Nanobody Recognition of a HIT Domain-Containing Protein

The target is a HIT domain-containing protein, a member of the histidine triad family. Its site combines a hydrophobic patch on and around the N-terminal helix with neighboring loops that offer backbone hydrogen bonds. The binder is a nanobody, numbered sequentially along its chain rather than by an antibody scheme. All structures and binding effects here are computed, not measured.

Target sequence: MKTIFSKIINKEIKADIVYEDDDIIAFKDIYPAAPIHILFVPKKEIQNLAYATEDDLILLGKIQLAIAKVARDLGIDKEGYRVVSNIGDFGGQTVQQMHYHLLGGKKLGTKMD

Starting nanobody sequence: EVQLVESGGGLVQPGGSLRLSCAASGRTDGIVAMGWYRQAPGKGRELVAGIYVVYDDKGYADSVKGRFTISRDNAKNTLYLQMNSLRPEDTAVYYCAFAKKYVDLPYPKGYDYWGQGTLVTVSS

The predicted pose of the binder on its target:
């Protein structure tokens, strides 16, 4: 079964898109955990970071730079933000497609679980 | 906390119909996904039908497409499963589940809240 993120990439579902290029789509989480909560998804179907290979070097870098650009555009770059990717069941991954969370717009706690 | 209670199960003949209900109470704001799952004896819990709430996007297991319909009533915080043309292989305990985050619909471990289940038996 397709993931919800694959449906958003293919425009089968309308999401609030913040950034998009040929390789990456970013959209607002519909139930945000912070005032800014944006998901960054590579269009290449990769399950998570554990499945990335050397062929993904450029893509992984592009994801990080896209996150930084959006954070600057939203004005949270100086105060700071958190970037998270969950890997596997114990990592809290509930959609089996690689994605990165950008969280910001408030002071975040230091607890990591 | 969200509490989920299923109802509407029972004994029905092959070809018959049932409508399952899942009433949600408690802190029901922020629900992202809802679904119906079933577990036959000796088997794992499997997706029957699911819905992403904000998008109103529905998914069905291949074995139930065209026969089952998932729907919801926001005013009553209730999820439904209309089951038509029932077959003996549909016999199972049916559970509803809700999540307050994106989840893969077929992945039951991603859901936060589960009901106790309602038994559906399809037998002549």
């Amino acid at each position: 079964m397709k993931t919800i993120f694959s449906k958003i990439i293919n425009k089968e579902i309308k999401a609030d898109i913040v950034y998009e290029d040929d390789d990456i789509i970013a959209f607002k989480d519909i139930y945000p955990a912070a005032p800014i909560h944006i998901l960054f998804v590579p269009k290449k179907e990769i399950q998570n970071l554990a499945y990335a290979t050397e062929d993904d070097l450029i893509l992984l870098g592009k994801i990080q730079l896209a996150i930084a650009k959006v954070a600057r555009d939203l004005g949270i770059d100086k105060e700071g933000y958190r970037v998270v990717s969950n890997i596997g069941d114990f990592g809290g991954q509930t959609v089996q497609q690689m994605h990165y969370h950008l969280l910001g717009g408030k002071k975040l706690g230091t607890k990591m679980d | 906390e969200v509490q989920l209670v299923e109802s509407g199960g029972g004994l029905v003949q092959p070809g018959g119909s049932l409508r399952l209900s899942c009433a949600a109470s408690g802190r029901t704001d922020g629900i992202v996904a809802m679904g119906w799952y079933r577990q036959a004896p000796g088997k794992g819990r499997e997706l029957v039908a699911g819905i992403y709430v904000v998008y109103d996007d529905k998914g069905y297991a291949d074995s139930v497409k065209g026969r089952f319909t998932i729907s919801r009533d926001n005013a009553k915080n209730t999820l439904y499963l209309q089951m038509n043309s029932l077959r003996p292989e549909d016999t199972a305990v049916y559970y509803c589940a809700f999540a307050k985050k994106y989840v893969d619909l077929p992945y039951p471990k991603g859901y936060d809240y589960w009901g106790q289940g309602t038994l559906v038996t399809v037998s002549s």

Each mutant is made from, and compared with, the working design, the best so far. Mutations always refer to the nanobody.

The first mutant is G30L/Y52M. In CDR1, G30 grazes target Y31, while Y52 in CDR2 rests on target I4. The short version: much worse predicted binding. No reliable pose emerges. Methionine may be a poor substitute for the rigid ring against I4, though the added leucine could also be responsible.

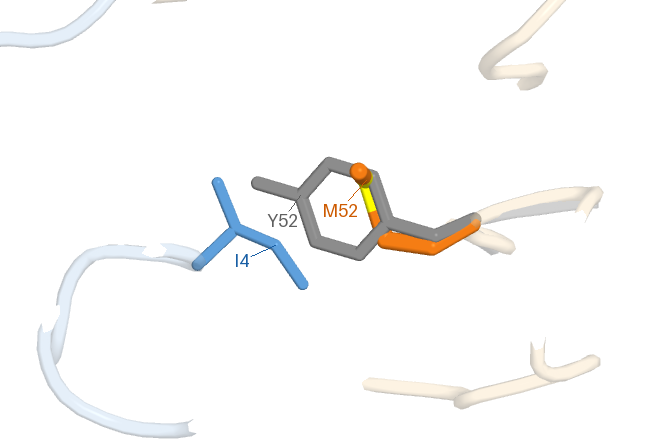
Y52M laid onto the earlier pose near target I4, with the old side chain gray, the new one orange and target residues blue. These views use one predicted model apiece and draw its polar contacts as dashes; a bond that most other predictions lack is treated as absent in the text.

In G30R/V32A/K100R, G30 and K100 start at the fringe of target Y31, and V32 lies against target I30. The predicted effect on binding is favorable. R30, A32 and the unchanged V54 now pack against target Y31, and nanobody I31 hydrogen-bonds to it through the backbone; R100 remains peripheral. A smaller residue at 32 may let CDR1 settle around the ring while arginine supplies a long packing surface. All three mutations enter the working design.

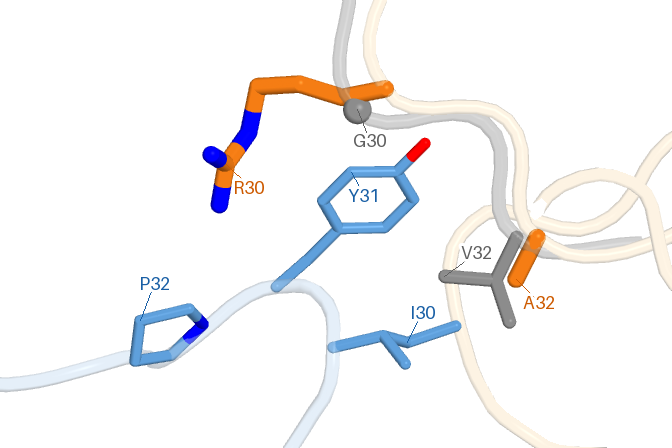
V32A and G30R with target I30, Y31 and P32.

K101R/Y102K alters CDR3. K101 touches target T94, while Y102 makes a backbone hydrogen bond to T94 and contacts target I4, F5, F27, D29, I30 and L39. If the binder takes on this pair, its engagement is expected to be severely impaired. The complex cannot be modelled with confidence. Placing a charge in a largely hydrophobic pocket is the more plausible cause, since K101R conserves its charge.

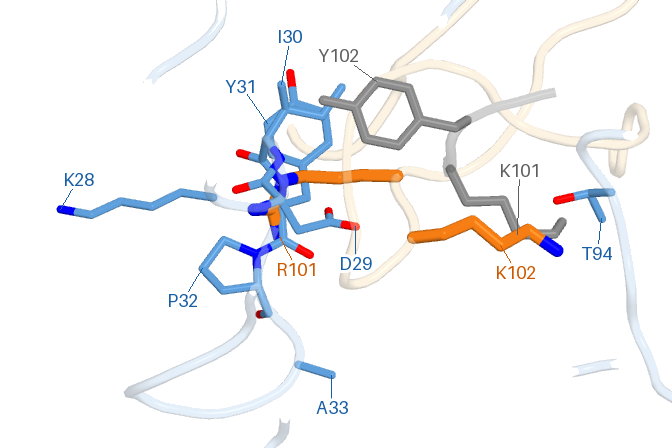
Y102K and K101R laid onto the earlier pose, with target K28 through A33 and T94.

K58T/P106D replaces a lysine with no stable target contact and a proline that leans on target M1. This variant is predicted to bind more strongly. T58 skims target K7, D106 only brushes M1, and nanobody Y107 gains packing against target T94. Removing a positive charge near K7 may help, as may freeing CDR3 from the proline's constraint. Both mutations are carried forward.

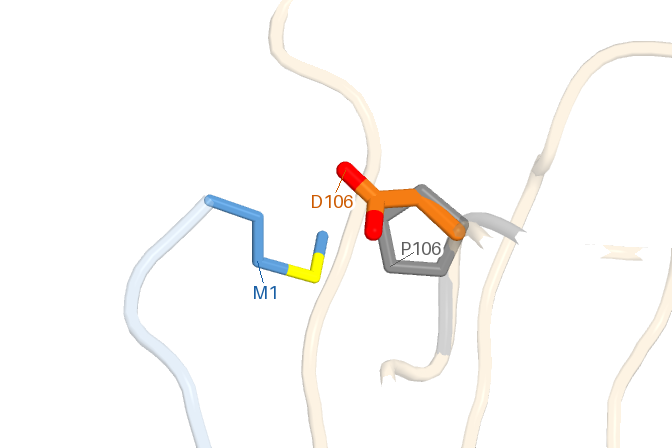
P106D beside target M1.

R30Y/Y55F/Y102L/D104W reaches across the site. R30 lies on target Y31, Y55 covers target I4, I13 and I30, and Y102 occupies the pocket. D104 hydrogen-bonds to the backbone of target T94 and Q96 and packs against V95 and Q96. In short, predicted binding is much worse. No dependable pose is found. Tryptophan may be too bulky for the loop that aspartate fits, but the four changes cannot be separated.

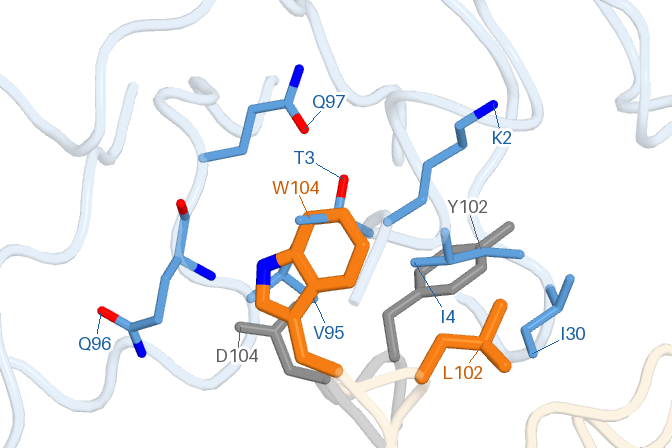
Y102L and D104W laid onto the earlier pose, with target residues including I4, I30, V95 and Q96.

In D56G/K101R/Y102L/V103A, D56 has no lasting target contact, K101 meets target T94, Y102 fills the pocket, and V103 lightly touches target I4, T94 and V95. The computed effect is favorable. R101 hydrogen-bonds to the backbone of target G92, and A103 packs against T94. L102 contacts less of the pocket but keeps I4, F5 and the backbone bond to T94. In CDR2, Y55 gains target I8 and D57 packs against target K7.

Smaller side chains and a flexible glycine may let both loops seat more closely, although no single mutation can be credited. K101R and Y102L each appeared in an earlier losing mutant, so a mutation cannot be judged by one combination. All four join the working design.

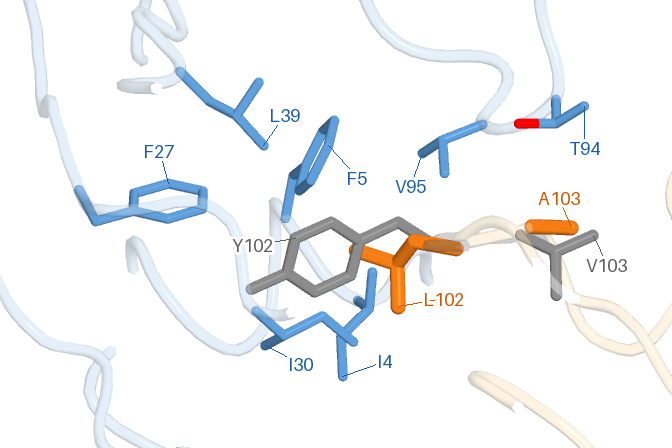
Y102L and V103A with target I4, F5, F27, I30, L39, T94 and V95.

I31F/T58V/Y107F changes I31, backbone-bonded to target Y31; T58, at the edge of target K7; and Y107, lying on target T94. With these mutations, engagement is expected to be impaired. F31 and F107 preserve their predecessors' contacts, and V58 loses only a marginal one. The contacts do not explain the decline.

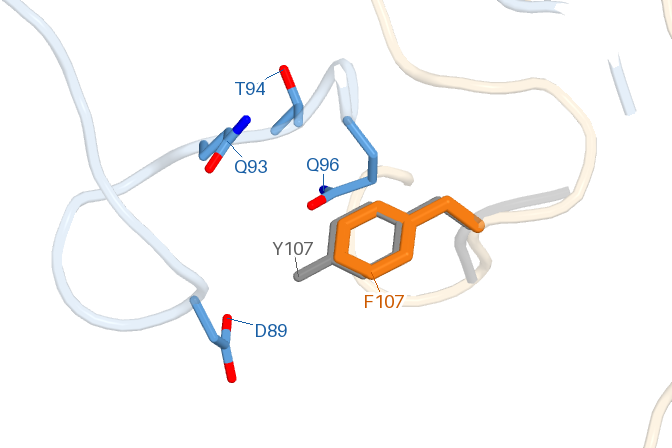
Y107F with target D89, Q93, T94 and Q96.

R100T/D104K exchanges R100, which grazes target Y31, and D104, which holds the target loop from T94 to Q96. The variant is predicted to bind far less strongly. K104 keeps the backbone bond to T94 but leaves V95 and Q96 for target M1 and T3. T100 stays peripheral, and new contacts from R30 to target Y31 and Y107 to target Q96 do not compensate. Aspartate's short reach and hydrogen bond to Q96 probably matter, though R100T may contribute.

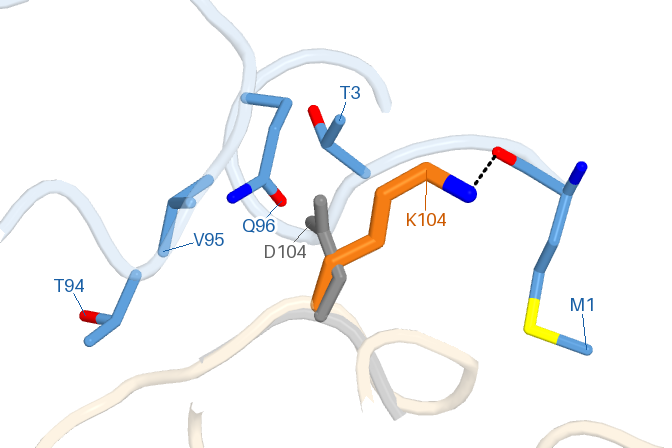
D104K with target M1, T3, T94, V95 and Q96.

In Y55F/L105I/Y107Q/G110N, Y55 covers target I4, I8, I13 and I30, and L105 rests on target M1. Y107 packs against target T94, which G110 just reaches. The short version: worse predicted binding. F55 keeps the same partners, but I105 and Q107 lose steady contact. N110 packs against T94 and hydrogen-bonds to its backbone, apparently too little to offset the lost packing.

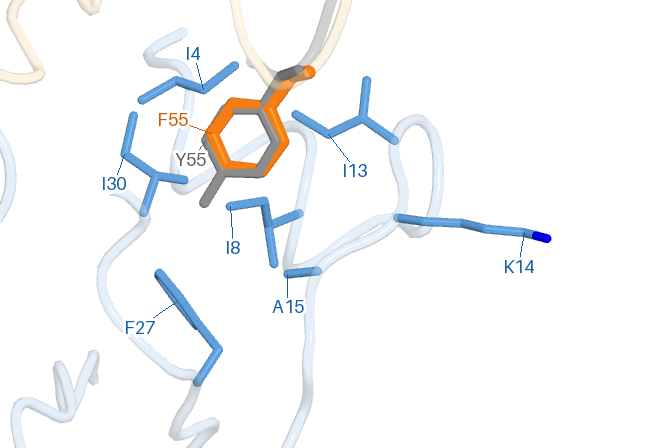
Y55F with target residues including I4, I8, I13 and I30.

Y55F/T58N/Y107G again involves Y55 on the hydrophobic patch and Y107 on target T94, along with T58 beside target K7. The predicted effect is unfavorable. F55 and N58 keep the earlier contacts, whereas G107 no longer holds T94. Losing that ring is the visible explanation, but a cost from the missing hydroxyl at 55 cannot be excluded.

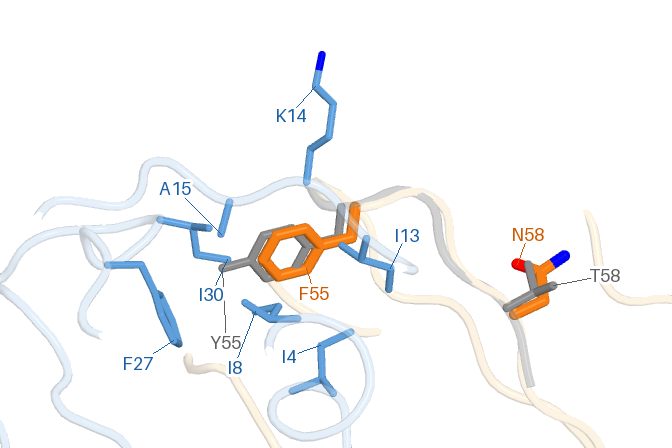
Y55F and T58N with target residues including I4, I8, I13 and I30.

I31P/T58S/L102E replaces I31, bonded to target Y31; T58, near target K7; and L102, seated on target I4 and F5. If the binder takes on this set, engagement is expected to weaken. P31 and S58 retain their contacts, while R30 trades packing on target Y31 for a backbone bond. E102 keeps its bond to target T94 but abandons I4 and F5 for target I30, consistent with a pocket that disfavors charge.

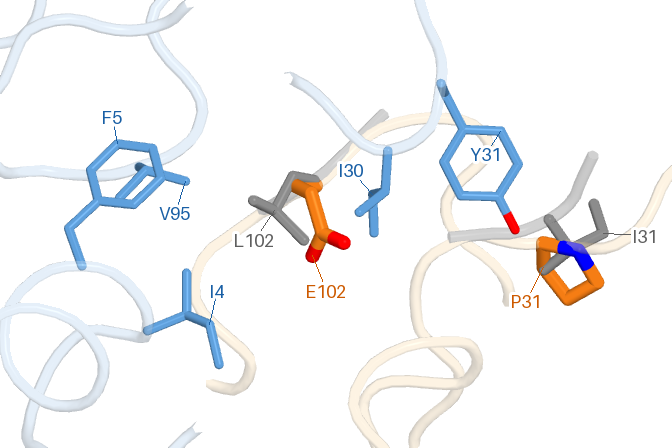
L102E and I31P with target I4, F5, I30, Y31 and V95.

In D29F/R30G/L102Y/D106P, nanobody D29 has no steady partner, R30 lies on target Y31, L102 sits on target I4 and F5, and D106 brushes target M1. This variant is predicted to bind much less strongly. Its pose is uncertain. Three mutations restore starting residues, which may undo the fit of CDR1 and CDR3 together; the added phenylalanine's role is unknown.

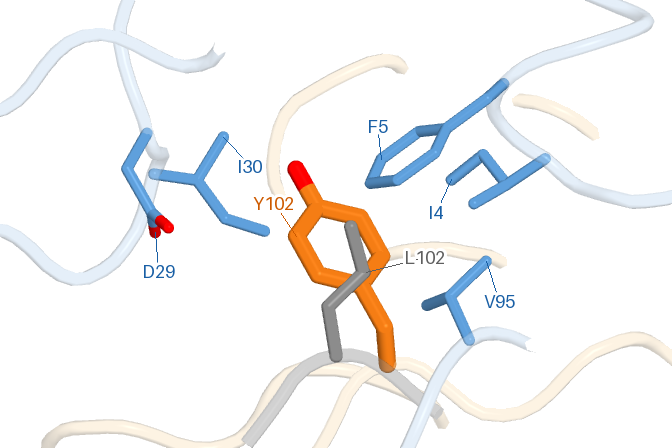
L102Y with target I4, F5, D29, I30 and V95.

Y55D/L105S changes the tyrosine spanning target I4, I8, I13 and I30 and the leucine on target M1. In brief, computed binding is far worse. The model gives no trustworthy pose. Both replacements are small and polar, so they probably strip away hydrophobic packing, with aspartate also bringing a charge up to the isoleucines.

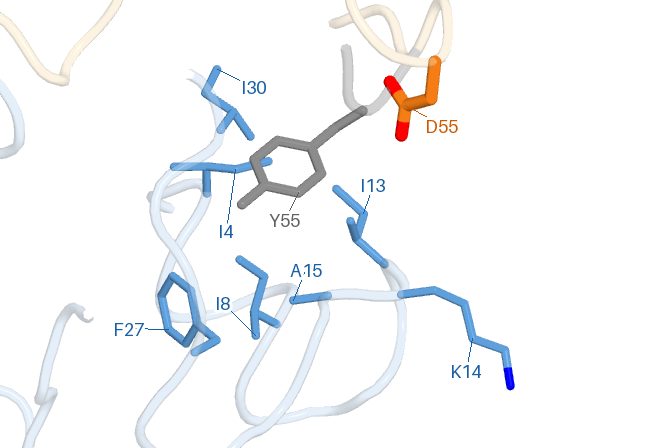
Y55D laid onto the earlier pose, with target residues including I4, I8, I13 and I30.

A103S/D106F alters A103, against target T94, and D106, at the margin of target M1. The modelled effect is unfavorable. S103 and R30 gain hydrogen bonds to the backbone of target T94 and Y31, respectively. F106 packs against M1, but L105 and framework L47 both lose it. The ring may simply displace better-placed partners.

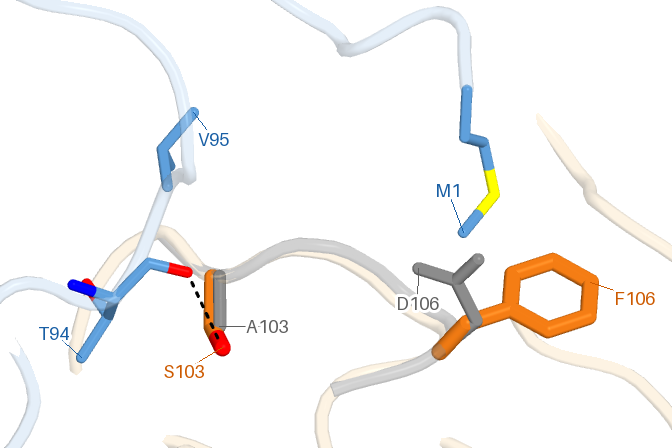
A103S and D106F with target M1, T94 and V95.

L102Y/D106P restores two starting residues, in place of the leucine on target I4 and F5 and the aspartate near target M1. With this pair, engagement is expected to be greatly impaired. Y102 extends to target I30 and L39, P106 packs on M1, and R30 bonds to the backbone of target P32, yet A103 loses target T94. The larger ring or the proline may unseat the remodelled CDR3 despite the added contacts.

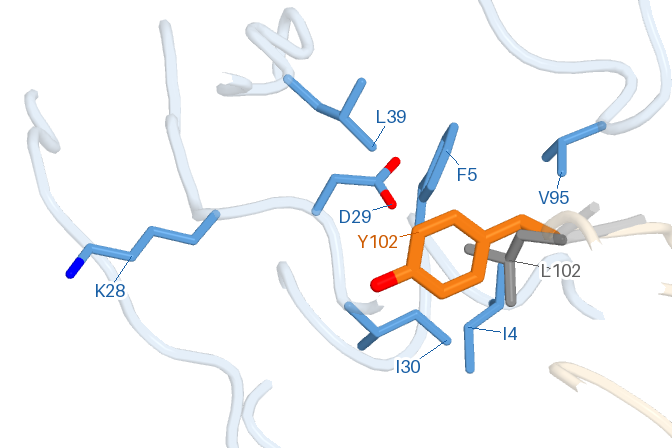
L102Y with target residues including I4, F5, I30 and L39.

R100I/L102Y/Y107K changes R100 at the edge of target Y31, L102 in the pocket and Y107 on target T94. The variant is predicted to bind far less strongly. I100 stays marginal, Y102 adds target D29, I30 and L39, and R30 bonds to the backbone of target Y31. However, K107 and A103 lose T94, and Y55 loses target I8. Tyrosine at 102, tolerated in earlier designs, may now hold the neighboring residues away, though it is never tested alone.

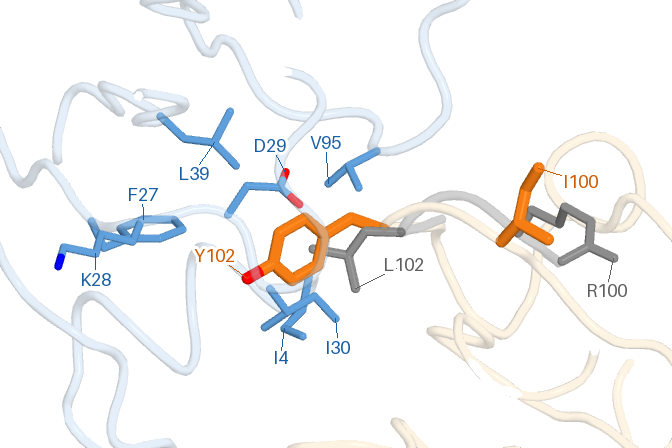
L102Y and R100I with target residues including I4, F27, I30 and L39.

The best design overall carries G30R/V32A/D56G/K58T/K100R/K101R/Y102L/V103A/P106D. It has a confidently modelled interface and is predicted to bind far better than the starting nanobody.

Final nanobody sequence: EVQLVESGGGLVQPGGSLRLSCAASGRTDRIAAMGWYRQAPGKGRELVAGIYVVYGDTGYADSVKGRFTISRDNAKNTLYLQMNSLRPEDTAVYYCAFARRLADLDYPKGYDYWGQGTLVTVSS

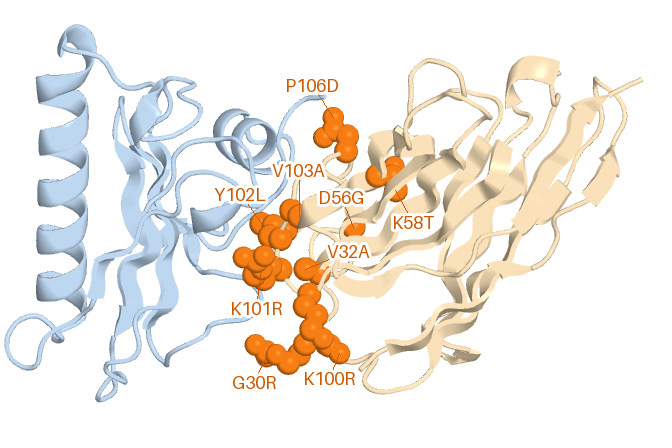
The final complex, with the target pale blue, the nanobody pale orange and side chains that differ from the start as orange spheres.

On the target's hydrophobic patch, the predictions favor nanobody L102 against I4 and F5, Y52 against I4, and Y55 across I4, I8, I13 and I30. Around target Y31 they favor arginine at 30 and a small residue at 32, supported by V54 and the backbone of nanobody I31. The target loop from G92 to Q96 is best met by R101, a compact A103, the short hydrogen-bonding D104 and the ring of Y107. Nanobody L47 and L105 cover target M1, while D57 and K109 form salt bridges with target K7 and D89.

The predictions disfavor charge at nanobody positions 55 and 102, long or bulky replacements for D104, loss of Y107, and proline or phenylalanine in place of D106. Tyrosine at 102 also fares poorly once the surrounding loop has changed. Because every mutant combines mutations, these preferences are inferences, but together they favor close hydrophobic packing and intact backbone hydrogen bonds over the sheer reach of a larger side chain.